Our target is the cell shape determination protein CcmA, from Pseudomonadota: MESHGGKIEGPFAVDRDLTIHGMVAGQATVRSGCRLVLRGTVTSDLVIEPGAYAAVHGMVNGTVINQGGHVEIHGMVGAVVDTAPSSRTVIAHGAVITRRT

Our starting design is an 83-residue minibinder: SEEEEEVVRTMALSLVDFIISEGSPEEKEEAEKIFEEMLELYRERGLTMEDLFELSKKLENLTPEEALEEFHRLLRRKRRRRR

Modelled complex:
Amino acid sequence: MESHGGKIEGPFAVDRDLTIHGMVAGQATVRSGCRLVLRGTVTSDLVIEPGAYAAVHGMVNGTVINQGGHVEIHGMVGAVVDTAPSSRTVIAHGAVITRRT
Amino acid sequence: SEEEEEVVRTMALSLVDFIISEGSPEEKEEAEKIFEEMLELYRERGLTMEDLFELSKKLENLTPEEALEEFHRLLRRKRRRRR
């Protein structure tokens, strides 16, 4: 899987399978059919399109907005919102959701 | 627990990653030392996951030099109360 470090200015689209270990300064969006492994930080919202996958091991300062994909949260995020019946969000043991809006 | 520590390791590494990626050789070396210090303070209960999360909010618009100053401020404050 391709990996990216350093600072990426948002909004940023994940349009292929990626591991991010740096920082997205802004919003990140995982496109349908793409897989994100986030070991870094997204400073705003992380948006998951229908049919996308994200594993969050790092941090999302804003909201993880699951629009119909599969999301696993292992790290720390501000909030989680599922917006579709097909949204599948799993909160792993040890994950923290701070209730930020 | 080892699972919680692994989460904290990932969070701490994500905070210093852009300095390691974009900083001068001296800044990279300093960032690596800060990473290890954050883990040690976590093990000693002098640093929390929420400390790291709040710090991440401050880094969005900072240069490597400015970020290192923020890390040092946090670590100095936390070590003083622990030691």
């Amino acid at each position: 899987m391709e990996s990216h470090g350093g600072k990426i200015e948002g909004p940023f689209a994940v349009d292929r399978d990626l591991t991010i270990h740096g920082m997205v300064a802004g919003q990140a969006t995982v496109r349908s059919g793409c897989r994100l492994v986030l070991r870094g930080t997204v400073t705003s919202d992380l948006v998951i399109e229908p049919g996308a996958y994200a594993a969050v091991h790092g941090m999302v300062n804003g909201t993880v907005i699951n629009q119909g994909g599969h999301v696993e949260i292992h790290g720390m995020v501000g909030a989680v919102v599922d917006t579709a019946p097909s949204s599948r969000t799993v909160i792993a043991h040890g994950a923290v959701i701070t209730r930020r809006t | 627990s080892e699972e919680e520590e692994e989460v904290v390791r990932t969070m701490a590494l994500s905070l210093v990653d852009f300095i390691i990626s974009e900083g001068s050789p001296e800044e990279k070396e300093e960032a690596e030392k800060i990473f290890e210090e954050m883990l040690e303070l976590y093990r000693e209960r002098g640093l929390t996951m929420e400390d790291l999360f709040e710090l991440s909010k401050k880094l969005e618009n900072l240069t490597p030099e400015e970020a290192l100053e923020e890390f040092h401020r946090l670590l100095r404050r936390k070590r003083r109360r622990r030691r």

The site is made largely of glycine-rich loops. The target's M59 and M76 offer a hydrophobic patch, covered by binder residues M11 and L15 from helix 1 and F53 from helix 3. Further along helix 1, binder residues 17 to 22 meet the target's G6, K7, H21 and G22.

Every structure and binding outcome we discuss is a computer prediction, with nothing measured.

## Step 1: positions 15 and 60

We begin by mutating the binder: L to I at position 15 and E to D at position 60. Predicted affinity is severely compromised. Isoleucine still touches target M59, but the shorter aspartate no longer reaches target A25, and binder T10 loses its hydrogen bond to target R39. Either mutation could be responsible.

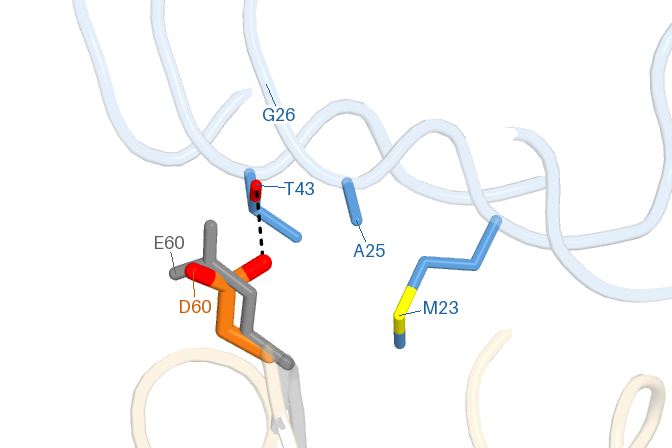
E to D at position 60 near target A25 and T43, with the old side chain gray, the new one orange and target residues blue. Only one of the repeated predictions is pictured each time, with dashes for its possible hydrogen bonds; the description keeps to bonds found in a majority of the models.

## Step 2: positions 10 and 53

With T to R at position 10 and F to I at position 53, estimated affinity is lower than the starting design's. Arginine trades target R39 for H74 and hydrogen-bonds to H57. Phenylalanine spans target M59, V60, N61, M76, V77 and T98, whereas isoleucine reaches only M76, a plausible cost.

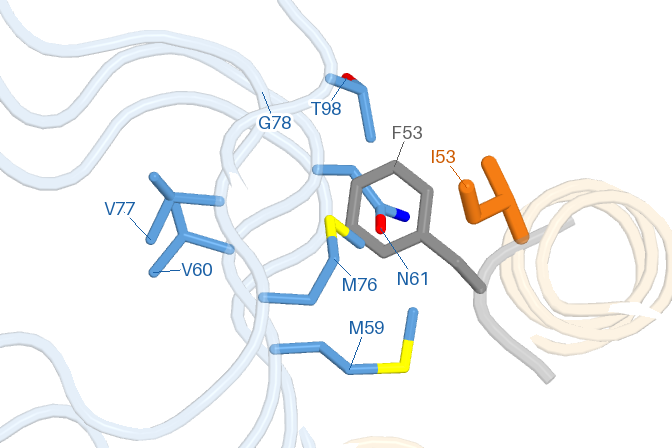
F to I at position 53, with target M59 and M76.

## Step 3: positions 53 and 59

Scoring F to P at position 53 with L to A at position 59 suggests much poorer binding. Alanine keeps the backbone hydrogen bond to target K7. Proline covers only the target's M59 and M76, and may also strain helix 3.

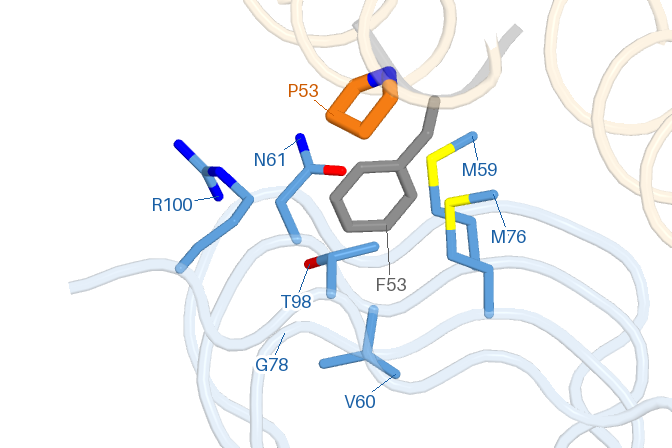
F to P at position 53, beside target M59, N61 and M76.

## Step 4: positions 11 and 49

For M to Q at position 11 and M to P at position 49, predicted affinity is essentially unaltered. Glutamine holds target M59 but lets go of M76, and position 49 only grazes the target either way. We keep the starting design.

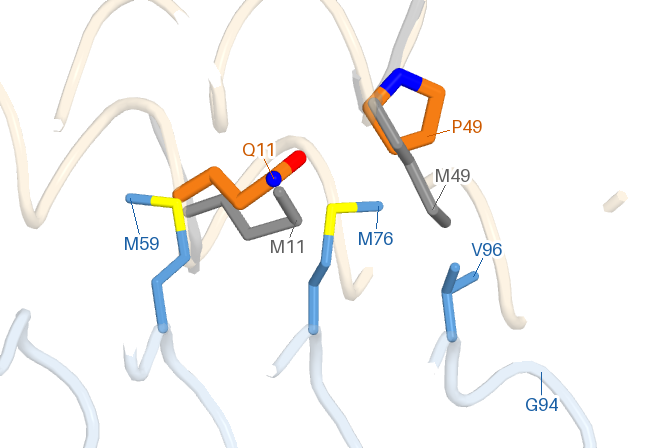
M to Q at position 11 and M to P at position 49, near target M59 and M76.

## Step 5: positions 53 and 60

With F to L at position 53 and E to T at position 60, estimated affinity is far lower. No reliable binding arrangement emerges, so we can only infer that the smaller side chains cover too little of the target.

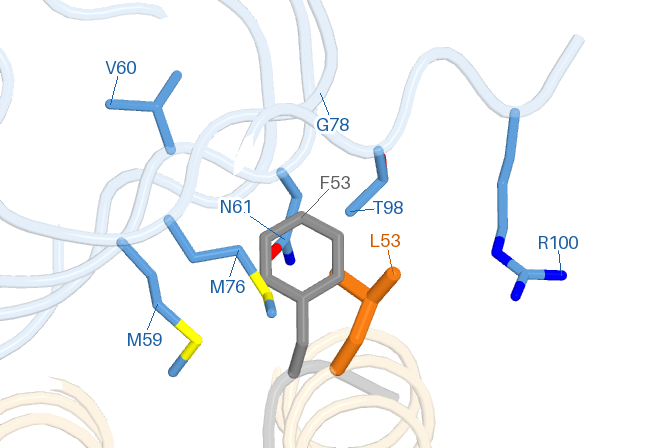
F to L at position 53, with target M59, M76 and T98.

## Step 6: positions 18 and 56

Scoring F to W at position 18 with S to A at position 56 suggests better binding. The larger ring keeps target G6 and K7 and extends to G22 and M23. Alanine gives up a hydrogen bond to target N61, but stays against M59 and suits a helix. Either may help, and both enter the best design so far.

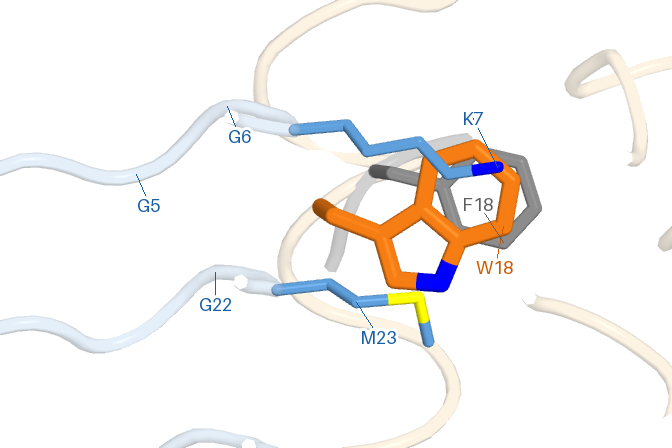
F to W at position 18, among target G6, K7, G22 and M23.

## Step 7: positions 18, 53, 56 and 60

Now take W to N at position 18, F to Y at 53, A to I at 56 and E to W at 60. Predicted affinity is badly compromised. The binder cannot be placed with confidence; perhaps helix 1 loses packing while helix 3 becomes crowded.

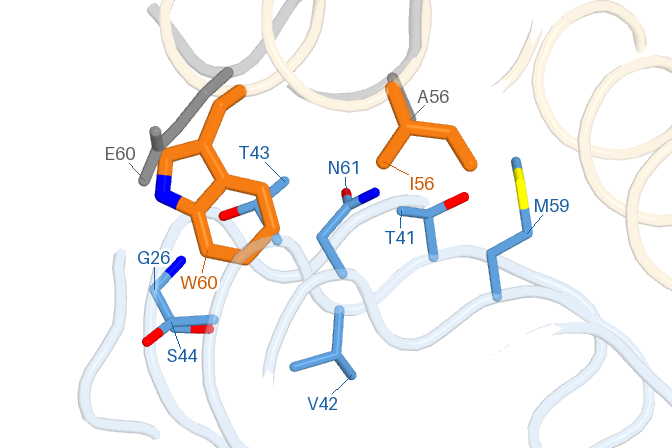
E to W at position 60 and A to I at position 56, laid onto the earlier pose near target T43 and M59.

## Step 8: positions 10, 18, 19 and 56

With T to D at position 10, W to F at 18, I to V at 19 and A to G at 56, estimated affinity is far below the best design so far. Aspartate gains a salt bridge to target R39, but the smaller ring leaves target G22 and M23, and glycine leaves M59 and may loosen helix 3. Position 19 makes no lasting contact.

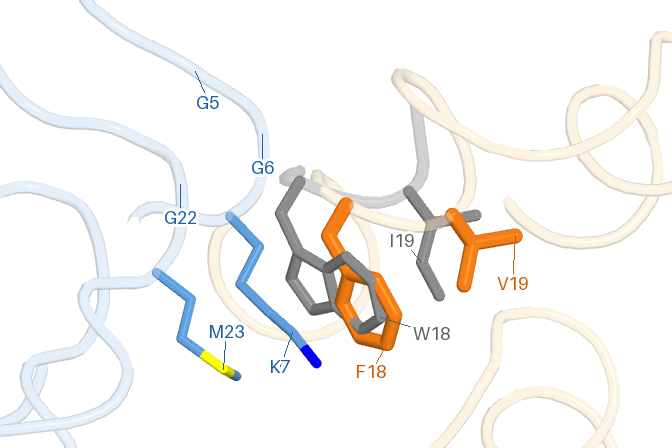
W to F at position 18 and I to V at position 19, with target K7 and M23.

## Step 9: positions 3 and 22

Scoring E to Y at position 3 with E to L at position 22 suggests much poorer binding. Both new side chains still touch the target, but the hydrogen bonds to its H93 and its K7 backbone disappear. Packing alone seems a poor substitute.

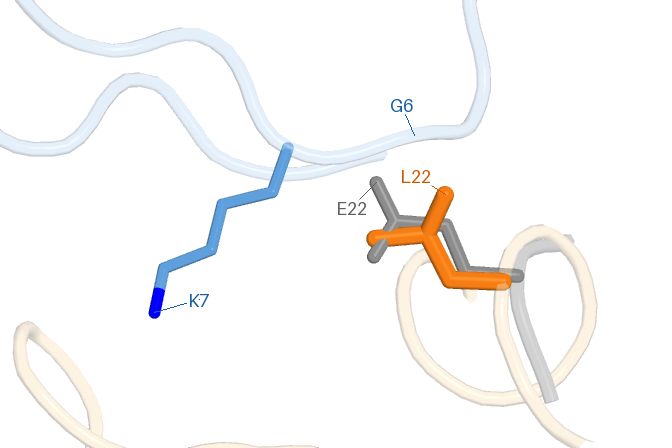
E to L at position 22, beside target G6 and K7.

## Step 10: positions 3, 7, 53 and 57

For E to Q at position 3, V to A at 7, F to M at 53 and K to M at 57, predicted affinity drops sharply. Contacts thin out at every mutated position. Methionine at 53 keeps only target M76 and T98, hinting that a flexible hydrophobic chain cannot stand in for the ring.

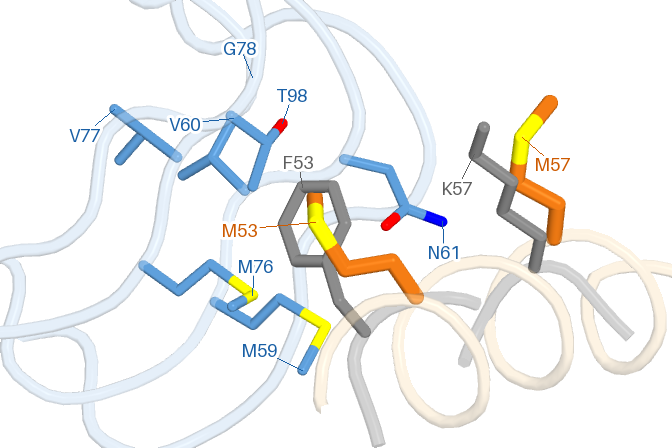
F to M at position 53 and K to M at position 57, near target N61, M76 and T98.

## Step 11: positions 17 and 21

With D to E at position 17 and S to Q at position 21, estimated affinity is higher than that of the best design so far. Glutamate keeps the hydrogen bond to target H21 and also reaches G5. Glutamine loses serine's bond to target G5 but rests against both G5 and G6. Longer side chains may suit this glycine loop, and we carry both forward.

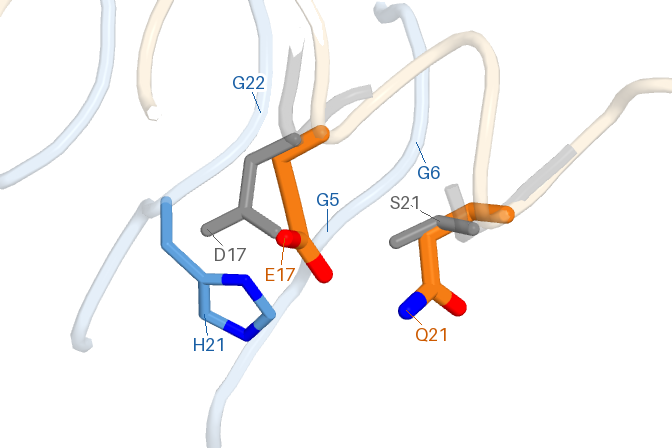
D to E at position 17 and S to Q at position 21, with target G5, G6 and H21.

## Step 12: positions 18 and 54

Scoring W to E at position 18 with E to Y at position 54 suggests far weaker binding. Glutamate forms a salt bridge with target K7, but contacts with target G5, G6 and M23 vanish, and binder E22 disengages too. Position 54 stays peripheral, so the missing ring is the likelier cause.

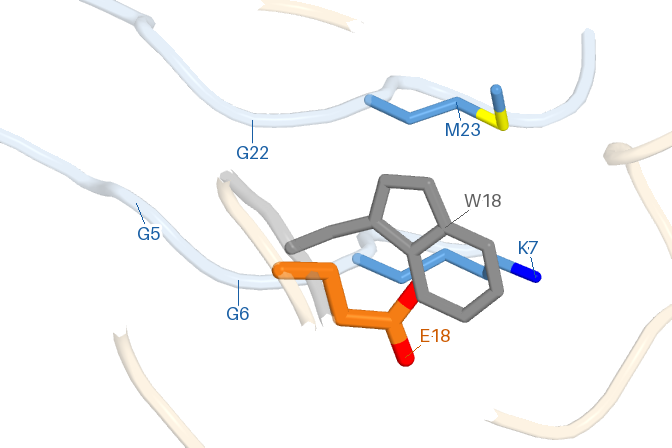
W to E at position 18, near target G6, K7 and M23.

## Step 13: positions 3, 17, 22 and 52

Next come E to Y at position 3, E to K at 17, E to V at 22 and L to A at 52. Predicted affinity is heavily compromised, and the modelled complex is uncertain. Valine cannot supply the side-chain hydrogen bond to target K7, which may contribute.

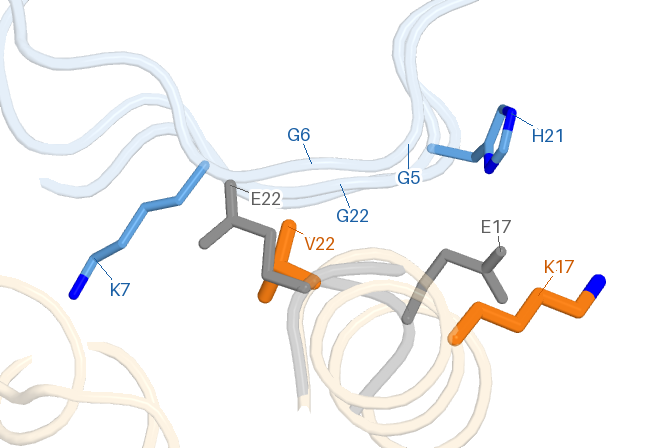
E to V at position 22 and E to K at position 17, laid onto the earlier pose near target K7 and H21.

## Step 14: positions 14, 17, 52 and 53

With S to D at position 14, E to K at 17, L to F at 52 and F to K at 53, estimated affinity is far lower. We have no dependable contacts to read, though a charge facing the target's methionines is probably costly.

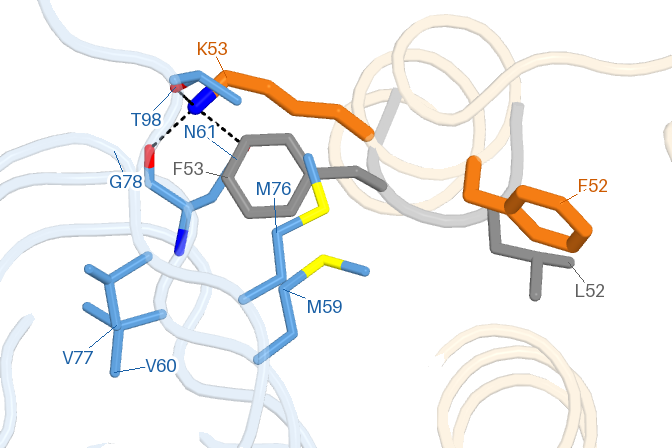
F to K at position 53 and L to F at position 52, with target M59 and M76.

## Step 15: positions 7, 18, 21 and 49

Scoring V to L at position 7, W to F at 18, Q to E at 21 and M to P at 49 suggests roughly unchanged binding. Phenylalanine loses target G5 and M23, while leucine settles against target G75, and positions 21 and 49 change little. Gains and losses may cancel. We adopt none of these mutations here.

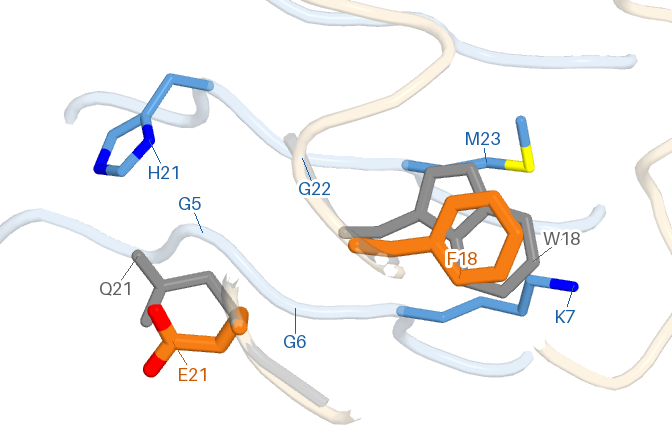
W to F at position 18 and Q to E at position 21, beside target G5, G6 and K7.

## Step 16: positions 21 and 62

For Q to N at position 21 and L to G at position 62, predicted affinity falls steeply. Asparagine hydrogen-bonds to target G5 but leaves G6, and binder E17 loses its bond to target H21. Glycine keeps the backbone bond to target K7, yet might make its own loop too flexible.

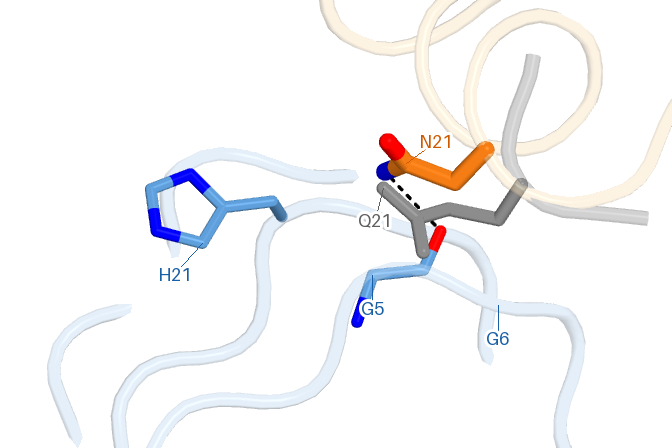
Q to N at position 21, with target G5, G6 and H21.

## Step 17: positions 10, 22, 54 and 56

With T to W at position 10, E to P at 22, E to D at 54 and A to L at 56, estimated affinity is much lower. No convincing complex is found. Proline removes the carboxylate that bonds to the target's K7 backbone, and bulk at 10 or 56 may not fit.

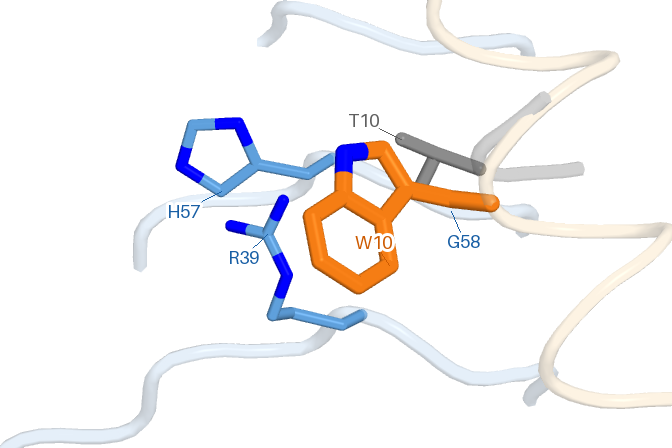
T to W at position 10, laid onto the earlier pose near target R39 and H57.

## Step 18: positions 3, 14, 56 and 61

Scoring E to H at position 3, S to Y at 14, A to T at 56 and N to K at 61 suggests much poorer binding. Histidine and threonine gain hydrogen bonds, and lysine stays marginal. Tyrosine reaches target H21 and R39 but loses the bond to T41, while binder T10 and L15 leave target H57 and M59. Its bulk may push helix 1 away.

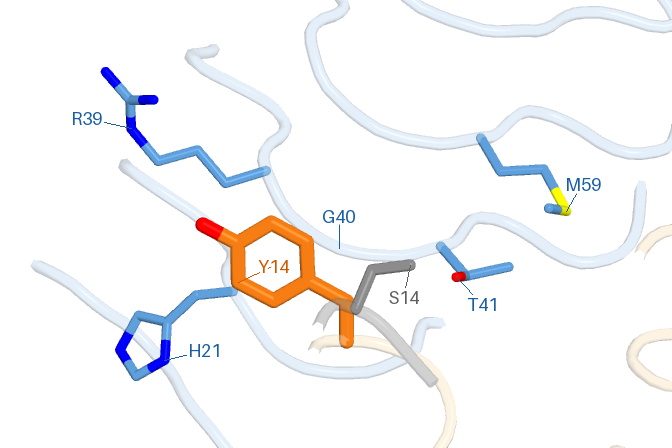
S to Y at position 14, among target H21, R39, G40 and T41.

## Step 19: positions 7, 14, 62 and 82

For V to L at position 7, S to G at 14, L to A at 62 and R to L at 82, predicted affinity is improved. L7 sits against target G75, glycine bonds to target T41 through its backbone, and alanine keeps the backbone bond to target K7. Position 82 has no stable contact, and binder E17 loses its bond to target H21. The contacts single out no cause, and we keep all four.

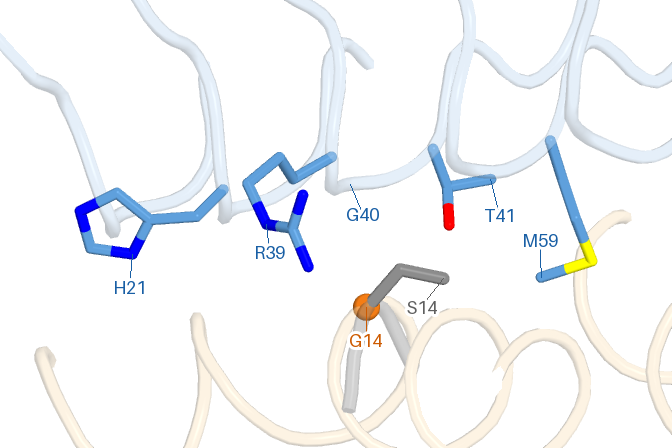
S to G at position 14, near target G40 and T41.

## What this target wants

The best design overall combines steps 6, 11 and 19, and is predicted to bind far better than the start: SEEEEELVRTMALGLVEWIIQEGSPEEKEEAEKIFEEMLELYRERGLTMEDLFELAKKLENATPEEALEEFHRLLRRKRRRLR

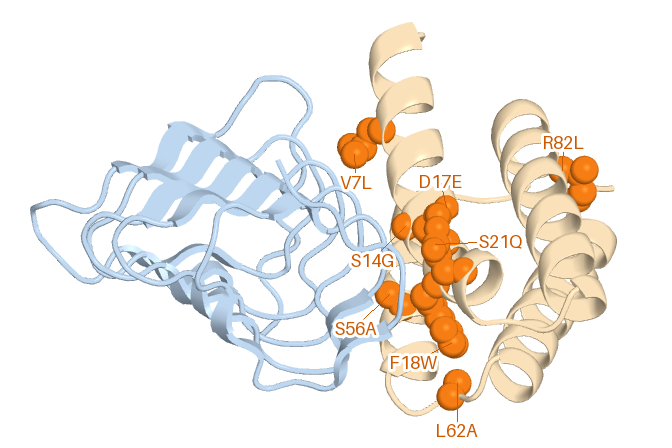
The final complex, with the target pale blue, the binder pale orange and side chains that differ from the start as orange spheres.

The predictions favor phenylalanine at binder position 53, spread across the target's M59 and M76 patch with binder M11 and L15 alongside. Every variant replacing it fares worse, although each carries other mutations too. They also favor an aromatic ring at 18 against target G6 and K7: tryptophan reaches furthest, while phenylalanine is tolerated in one combination.

Around these rings, they favor long polar side chains at 17 and 21, glutamates at 22 and 60 for the target's K7 backbone and T43, and small residues at 14 and 56. The binder's backbone at 59, 60 and 62 holds target K7.

They argue against bulk at 14 or 56, against losing the carboxylate at 22, and against giving up aromatic packing for charge: both variants that gain a salt bridge are still predicted to bind much more weakly.